# An antibody Fv against sporulation protein YlmC

Target, YlmC from Bacillota (possibly a single domain of it): METRIAELRYKEVISVEDGARYGYVGDMEVDLETGQVKALIVPGRRRFFGLFGREEDKIIPWNAVKRFGEDIILVET

Starting Fv: VH: EVQLVQSGAEVKKPGESLKISCKGSGYTDTKDWIGWVRQMPGKGLEWMGIIVIAIDYVRYSPSFQGQVTISADKSITTAYLQWSSLKASDTAMYYCARTKTQGYRGFVDLWGQGTLVTVSS VL: DIVMTQTPLSSPVTLGQPASISCRSSQSLVSFNGNNSLSWLQQRPGQPPRLLIYEASNRYSGVPDRFSGSGAGTDFTLKISRVEAEDVGVYYCMQIVRLPHTFGGGTKVEIK

This is the structural model for those sequences.
């Protein structure tokens, strides 16, 4: 199964353990030697319209991904 | 009002099959988790497994793997717990529970009323 | 599996007096989001469980302020500042940090 990176951005990353919604995929880490995806990146949320900085990005290792759905990426971290 | 409504009490004999249900009323998001919890008479709570209805993803507690089947019907937002052959030791109260997110946090916020299953000869 | 150990098993309390329930976990309950994912549930006689406290210290909607939760990591406490007759029941701690989810063994609160 393959997909395009633009389509991943419409999928919400959700924890299999507690149903927490981590947010939408914004970026990926790729190993340039192998071409393998190492992680999905969920950008940190802005606080107070960005006036109080931004939360750290969430790095979801590729091996934490359990299932892709139409609008969900289910992860176990 | 959001509710989890479970099917009614069951009296069964050993060896019989059974399928009980948990239907979300006012339920608008199939991305929520539905978990099943057993409470044996006079005992505490035991987590049996979960289903993510939206993608038909099931995880079982190791203690219940192979003992029950968890399934769902997405079209009516209903989760099921099923036995192919009941034992007397399956006599218990069974609850379904919803895990919901709030502000990117998950917690179990809603419990069904329970389904009493009695298995005796 | 994360083992949840509750003490005491039974807590007979005089009306209007405080009650305190402890829950210890075999592993940290800090989730990927950094939250202490420990809930306290109340089960009144003949009723399903209901949520009192989530994330160790947050009261759920409609829960009286005499209920408070505290703790972090592996050591958590539920306190009832002044026990009322309606508080009779069994209290459970629950973790949802890892599958399988696990519960404490329960603490029965009753009026003596």
């Amino acid at each position: 199964m393959e997909t395009r990176i633009a389509e991943l951005r419409y999928k919400e990353v959700i924890s299999v353990e507690d149903g927490a919604r981590y947010g939408y995929v914004g970026d990926m880490e790729v190993d340039l030697e192998t071409g393998q995806v190492k992680a999905l990146i969920v950008p940190g949320r802005r606080r107070f319209f960005g006036l109080f900085g931004r939360e750290e990005d969430k790095i979801i290792p590729w091996n934490a991904v359990k299932r892709f759905g139409e609008d969900i990426i289910l992860v176990e971290t | 009002e959001v509710q989890l409504v479970q099917s009614g009490a069951e009296v069964k004999k050993p060896g019989e099959s059974l399928k009980i249900s948990c239907k979300g009323s006012g339920y608008t998001d199939t991305k929520d988790w539905i978990g099943w919890v057993r409470q044996m008479p006079g005992k505490g709570l035991e987590w049996m497994g979960i289903i993510v209805i939206a993608i038909d993803y099931v995880r079982y507690s190791p203690s219940f793997q192979g003992q029950v089947t968890i399934s769902a019907d997405k079209s009516i937002t209903t989760a099921y717990l099923q036995w192919s052959s009941l034992k007397a030791s399956d006599t218990a109260m069974y609850y379904c529970a919803r895990t919901k997110t709030q502000g990117y946090r998950g917690f179990v916020d809603l419990w069904g009323q329970g389904t009493l299953v009695t298995v005796s000869s | 599996d994360i083992v949840m150990t509750q003490t005491p098993l039974s807590s007979p309390v005089t009306l209007g007096q405080p009650a305190s329930i402890s829950c210890r976990s075999s592993q940290s309950l800090v989730s990927f989001n950094g939250n202490n994912s420990l809930s306290w549930l109340q089960q009144r006689p003949g009723q399903p469980p209901r949520l009192l406290i989530y994330e160790a210290s947050n009261r759920y909607s409609g829960v009286p302020d005499r209920f408070s939760g505290s703790g972090a990591g592996t050591d958590f406490t539920l306190k009832i500042s002044r026990v009322e007759a309606e508080d009779v029941g069994v209290y459970y701690c629950m973790q949802i940090v890892r599958l399988p989810h696990t519960f404490g063994g329960g603490t029965k609160v009753e009026i003596k």

Binder residues carry the prefix H: (heavy chain) or L: (light chain); unprefixed residues belong to the target. Numbering is sequential along each chain.

The site combined a loop, Val16 to Tyr22, with hydrophobic strand residues Ile14, Ile72 and Leu74 and charged neighbours including Lys58, Arg67 and Glu76. All structures and binding outcomes here were computed, not measured.

## Trial 1: H:D56E + H:Y57K

In CDR-H2, H:Asp56 grazed Arg67, while H:Tyr57 lay against Val16, Lys66, Arg67 and Leu74. Predicted binding deteriorated sharply from the starting design, which was retained. The variant could not be placed reliably; lysine was plausibly a poor substitute for a ring between hydrophobic and positive side chains.

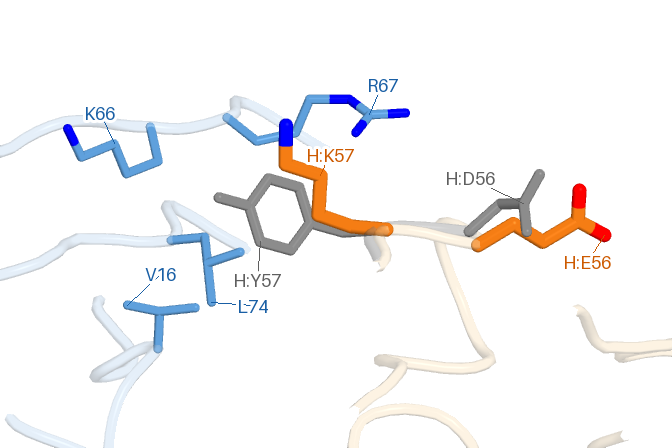
H:D56E + H:Y57K overlaid on the earlier pose near Val16, Lys66, Arg67 and Leu74, with old side chains gray, new ones orange and target residues blue. These views use one predicted model apiece and draw its polar contacts as dashes; only those that persist from model to model count as bonds in the text.

## Trial 2: H:Y104E + L:R98K

H:Tyr104 in CDR-H3 rested on Arg21, Tyr22 and Arg45; L:Arg98 in CDR-L3 brushed Glu17. Once both were changed, the predicted interaction was strengthened, and the pair was carried forward. The glutamate sat near the like-charged Glu55, and the lysine only skimmed Glu17 and Thr77, so the contacts left the gain unexplained.

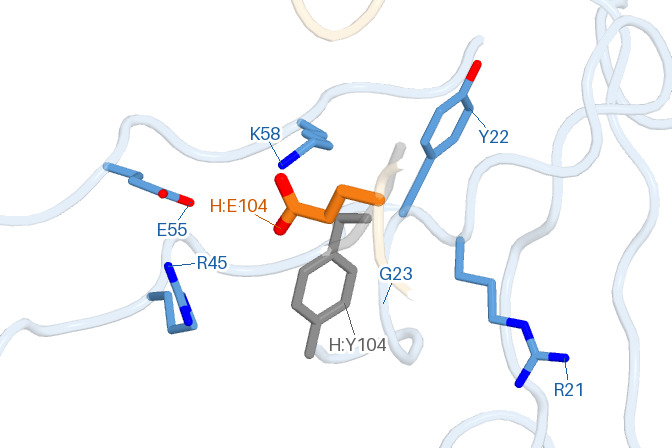
H:Y104E with Arg21, Tyr22, Arg45, Glu55 and Lys58.

## Trial 3: H:T101L + L:H101Y

H:Thr101 in CDR-H3 touched Gly19 and hydrogen-bonded to Arg21; L:His101 in CDR-L3 hydrogen-bonded to the Glu17 backbone. Under these changes, predicted affinity fell steeply, and both were discarded. No dependable pose emerged, but larger side chains may have crowded these polar contacts.

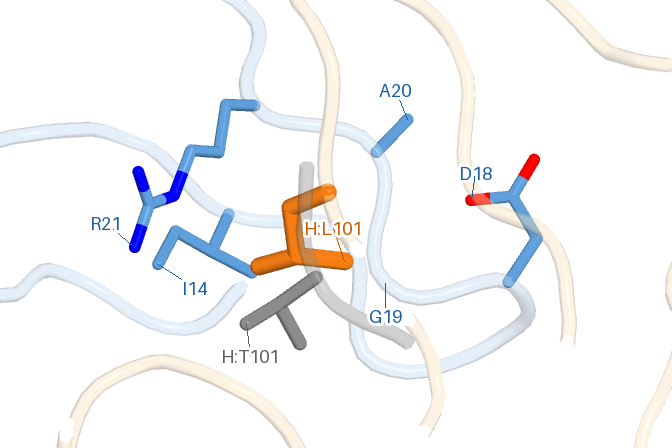
H:T101L with Ile14 and Asp18 through Arg21.

## Trial 4: H:Y57D + H:K100N

H:Tyr57 covered Val16, Lys66, Arg67 and Leu74, whereas H:Lys100 in CDR-H3 scarcely reached Asp18. Modelled binding deteriorated versus the best design so far, which stood. The aspartate kept Leu74 and formed a salt bridge with Arg67, the asparagine made no lasting contact, and H:Arg59 lost its bridge to Glu76. A new charge pair perhaps could not replace the ring's broad packing.

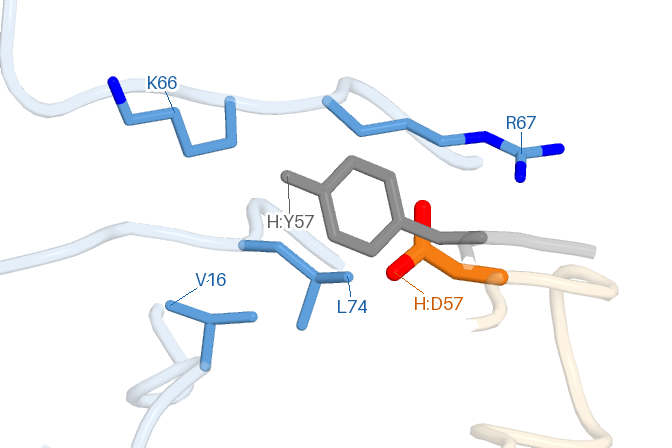
H:Y57D with Val16, Lys66, Arg67 and Leu74.

## Trial 5: L:S37N

L:Ser37 in CDR-L1 lay just within reach of Asp18. Once it became asparagine, the predicted interaction was essentially preserved, and serine stayed. The longer side chain hydrogen-bonded to Asp18, possibly earning no more than the cost of displacing water.

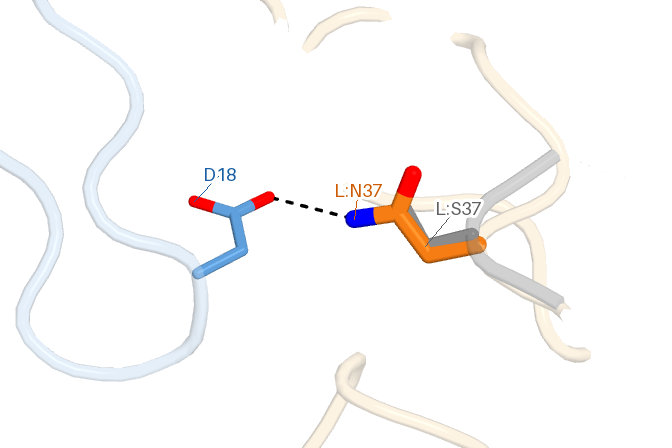
L:S37N with Asp18.

## Trial 6: H:R59E

H:Arg59 in CDR-H2 formed a salt bridge with Glu76. Under this charge reversal, computed affinity hardly moved, and arginine was retained. The glutamate found no stable partner, suggesting that the bridge had contributed little.

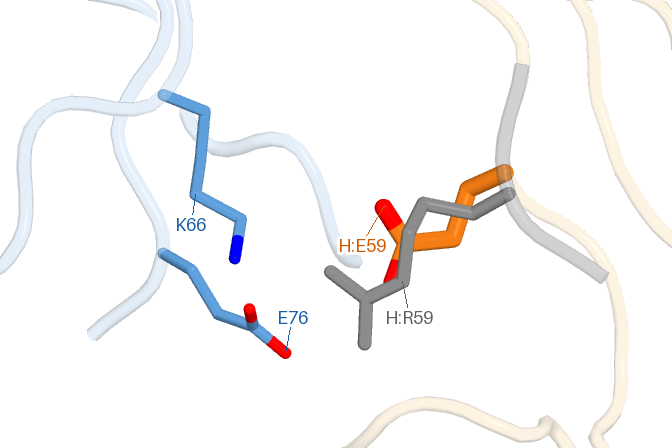
H:R59E with Lys66 and Glu76.

## Trial 7: H:D56S

H:Asp56 made only glancing contact with Arg67. With serine there, predicted binding held steady, and the change was not adopted. Serine was equally peripheral, so the negative charge apparently mattered little.

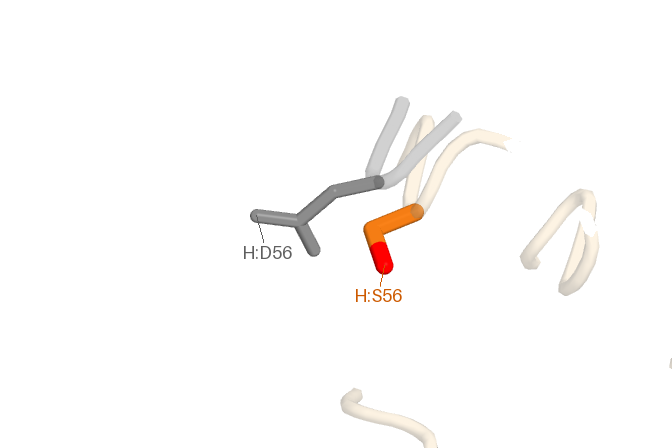
H:D56S, with no target residue near enough to draw.

## Trial 8: H:I55V + L:N33L

H:Ile55 in CDR-H2 touched Arg67 and Leu74, its backbone hydrogen-bonding to Arg67; L:Asn33 in CDR-L1 leaned on Tyr22. Once both were changed, the modelled interaction was strengthened, giving a new best design so far.

Valine kept the Arg67 contacts and exchanged Leu74 for Ile72, while leucine reached both Tyr22 and Lys58. New hydrogen bonds involving backbone joined H:Trp33 to Ser15, H:Asp56 to Arg67 and H:Thr101 to Gly19, although that threonine lost its Arg21 bond and Gly19 packing. Leucine may have suited the aromatic ring and lysine's hydrocarbon stem, but neither change was tested alone.

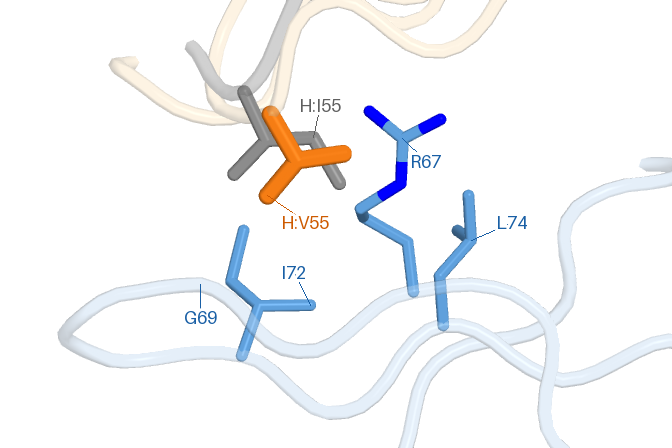
H:I55V with Arg67, Gly69, Ile72 and Leu74.

## Trial 9: H:R59N + H:G106K

H:Arg59 paired with Glu76, and H:Gly106 in CDR-H3 grazed Asp18 and Ala20. Predicted binding deteriorated greatly, and the pair was dropped. Neither new residue held a contact, and H:Trp33 lost Ile14, Ser15 and Leu74, though H:Asp29 bridged to Arg21. Since H:Arg59 had tolerated replacement, bulk at the glycine was the likelier cause.

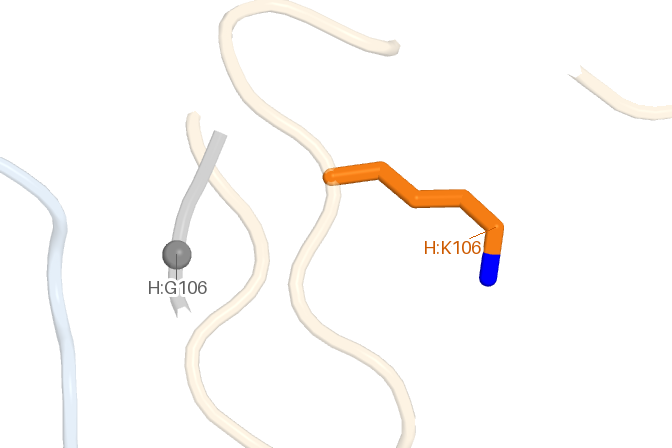
H:G106K, with the earlier binder overlaid on the new pose and no target residue near enough to draw.

## Trial 10: H:Y57F + L:H101N

H:Tyr57 spanned Val16, Lys66, Arg67 and Leu74, and L:His101 bonded to the Glu17 backbone. Once both were replaced, the predicted interaction was severely undermined, and neither change was kept. Phenylalanine reproduced the packing, but asparagine lost the Glu17 bond. Bonds to Ser15 and Thr77 also disappeared, despite added contacts with Arg21. This pointed toward the histidine, without excluding a role for the tyrosine hydroxyl.

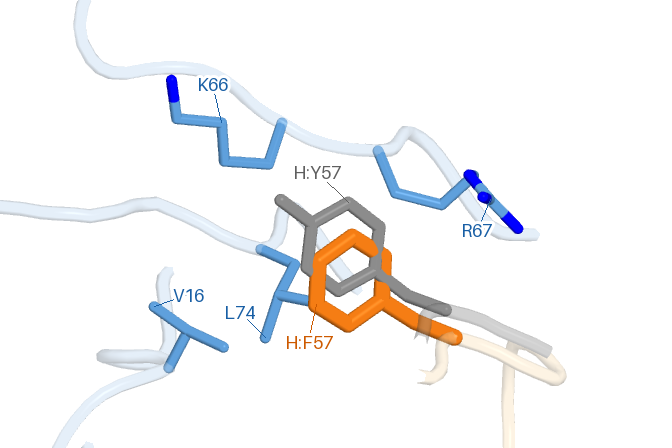
H:Y57F with Val16, Lys66, Arg67 and Leu74.

## Trial 11: H:T101L

H:Thr101 now hydrogen-bonded to the Gly19 backbone and rested against Arg21. Under this single change, predicted affinity moved downward, so threonine remained. Leucine merely touched Gly19, suggesting that a small hydroxyl-bearing residue fitted this loop better than a larger nonpolar one.

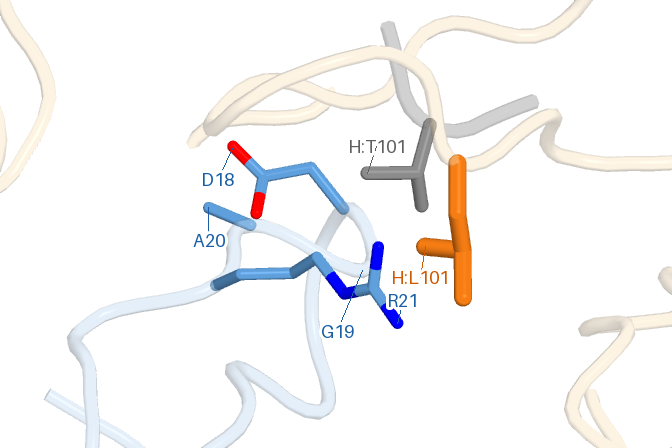
H:T101L with Asp18, Gly19, Ala20 and Arg21.

## Trial 12: H:W33P

H:Trp33 in CDR-H1 contacted Ile14, Val16, Gly19 and Leu74 and hydrogen-bonded to the Ser15 and Val16 backbones. With proline, predicted binding improved over the best design so far, and the change was carried forward.

Proline touched only Val16 and Gly19, and L:Leu99 lost Val16. However, salt bridges formed from H:Asp29 and H:Asp32 to Arg21 and from H:Glu104 to Lys58. The smaller, more rigid residue may have let the surrounding loops settle against their charged partners.

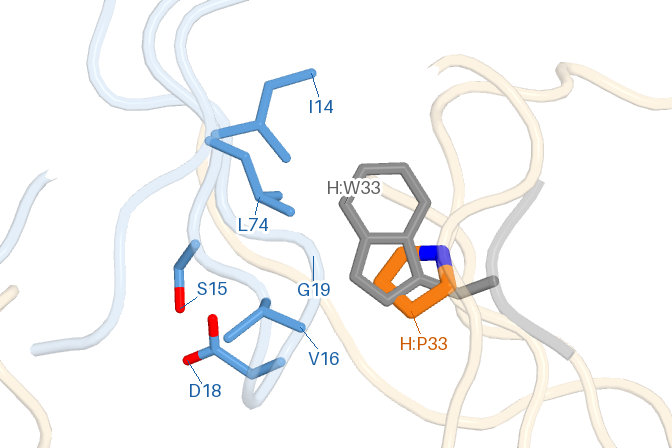
H:W33P with Ile14, Ser15, Val16, Gly19 and Leu74.

## Trial 13: H:V55K + H:E104Y

H:Val55 now met Arg67 and Leu74; H:Glu104 paired with Lys58 and shared a backbone hydrogen bond with Arg21. Once both were changed, the computed interaction was undermined, and the pair was rejected. Lysine added Gly69 and Ile72, while tyrosine kept the backbone bond but traded Lys58 for Arg45. H:Lys31 also lost its bridge to Glu12. The missing charge pairs, or positive charge beside Arg67, may have outweighed the extra packing.

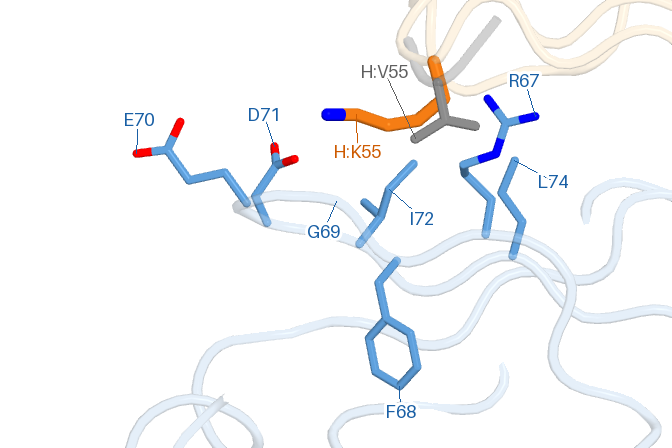
H:V55K with Arg67, Gly69, Ile72 and Leu74.

## Trial 14: L:L33P + L:L99P

L:Leu33 lay against Tyr22 and Lys58, and L:Leu99 in CDR-L3 against Glu17. Under the two prolines, predicted affinity dropped sharply, so both leucines stayed. L:Pro99 still met Glu17, but L:Pro33 disengaged, and H:Glu104 lost its Arg21 bond. Lost packing and distorted light-chain loops were both plausible causes.

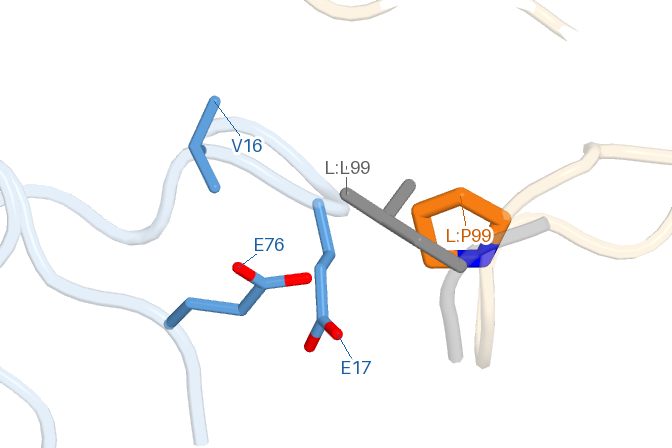
L:L99P with Val16, Glu17 and Glu76.

## Trial 15: H:D56Q + L:L33F

The H:Asp56 backbone bonded to Arg67, while L:Leu33 contacted Tyr22 and Lys58. Modelled binding deteriorated versus the best design so far, and the changes were set aside. Both replacements kept those contacts, but L:Phe32 lost Ile60 and Thr77, and H:Glu104 its Arg21 bond. The added ring may have displaced its neighbour.

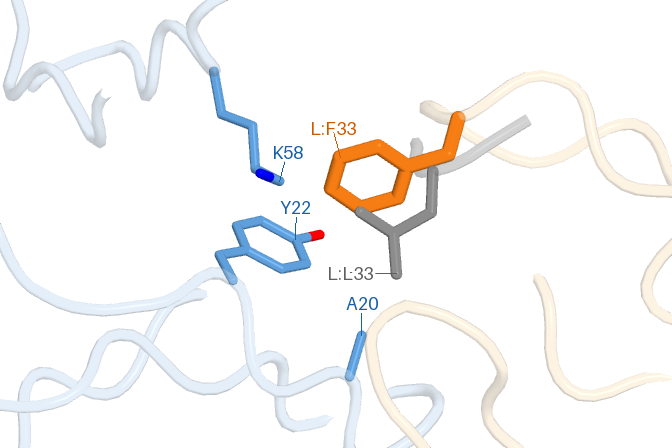
L:L33F with Ala20, Tyr22 and Lys58.

## Trial 16: H:V55S + L:K98Q

H:Val55 rested on Arg67 and Leu74, and L:Lys98 hydrogen-bonded to the Thr77 backbone. Once both were changed, the predicted interaction was about the same, and neither was adopted. Serine retained only the backbone bond to Arg67, and glutamine just brushed Glu17. New contacts from H:Lys31 to Asp71 and H:Thr99 to Gly19 may have compensated.

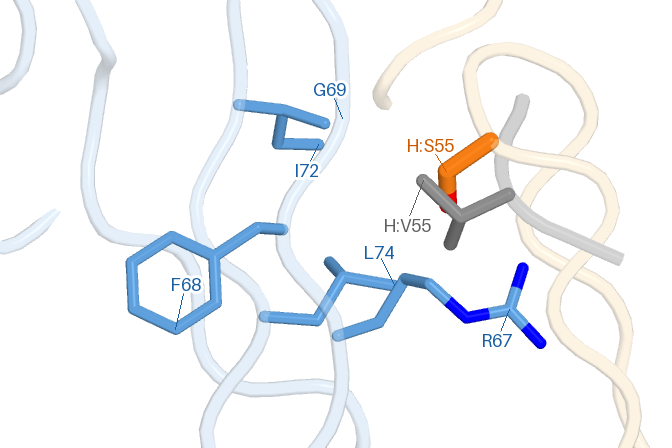
H:V55S with Arg67, Gly69, Ile72 and Leu74.

## The resulting design

The best design overall came from trial 12 and combined H:W33P + H:I55V + H:Y104E + L:N33L + L:R98K. It was predicted to bind far better than the start, with a confidently modelled interface.

Final Fv: VH: EVQLVQSGAEVKKPGESLKISCKGSGYTDTKDPIGWVRQMPGKGLEWMGIIVIAVDYVRYSPSFQGQVTISADKSITTAYLQWSSLKASDTAMYYCARTKTQGERGFVDLWGQGTLVTVSS VL: DIVMTQTPLSSPVTLGQPASISCRSSQSLVSFLGNNSLSWLQQRPGQPPRLLIYEASNRYSGVPDRFSGSGAGTDFTLKISRVEAEDVGVYYCMQIVKLPHTFGGGTKVEIK

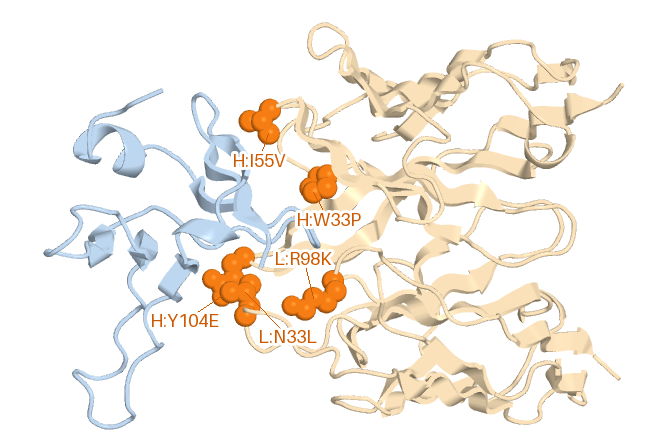
The final complex, with the target pale blue, the binder pale orange and side chains differing from the start as orange spheres.

## What YlmC wants from a binder

Along the target's loop, the predictions favored compact residues and polar partners: proline over tryptophan at H:33, threonine over leucine at H:101, and L:His101 bonded to the Glu17 backbone. Both variants lacking that histidine fared far worse, although each carried another change. H:Asp29 and H:Asp32 paired with Arg21, H:Glu104 with Lys58, and H:Lys31 with Glu12.

On either side, the models favored nonpolar packing: an aromatic ring at H:57 across Val16, Lys66, Arg67 and Leu74, and a medium-sized aliphatic residue at L:33, beside L:Phe32, against Tyr22 and Lys58. H:55 and H:56 held Arg67 through their backbones, which may explain why each tolerated serine.

The predictions argued against charge at H:57, lysine at H:55 or H:106, phenylalanine at L:33 and prolines at L:33 and L:99, though all were seen only in paired changes. An added hydrogen bond to Asp18 or a lost salt bridge to Glu76 made little predicted difference.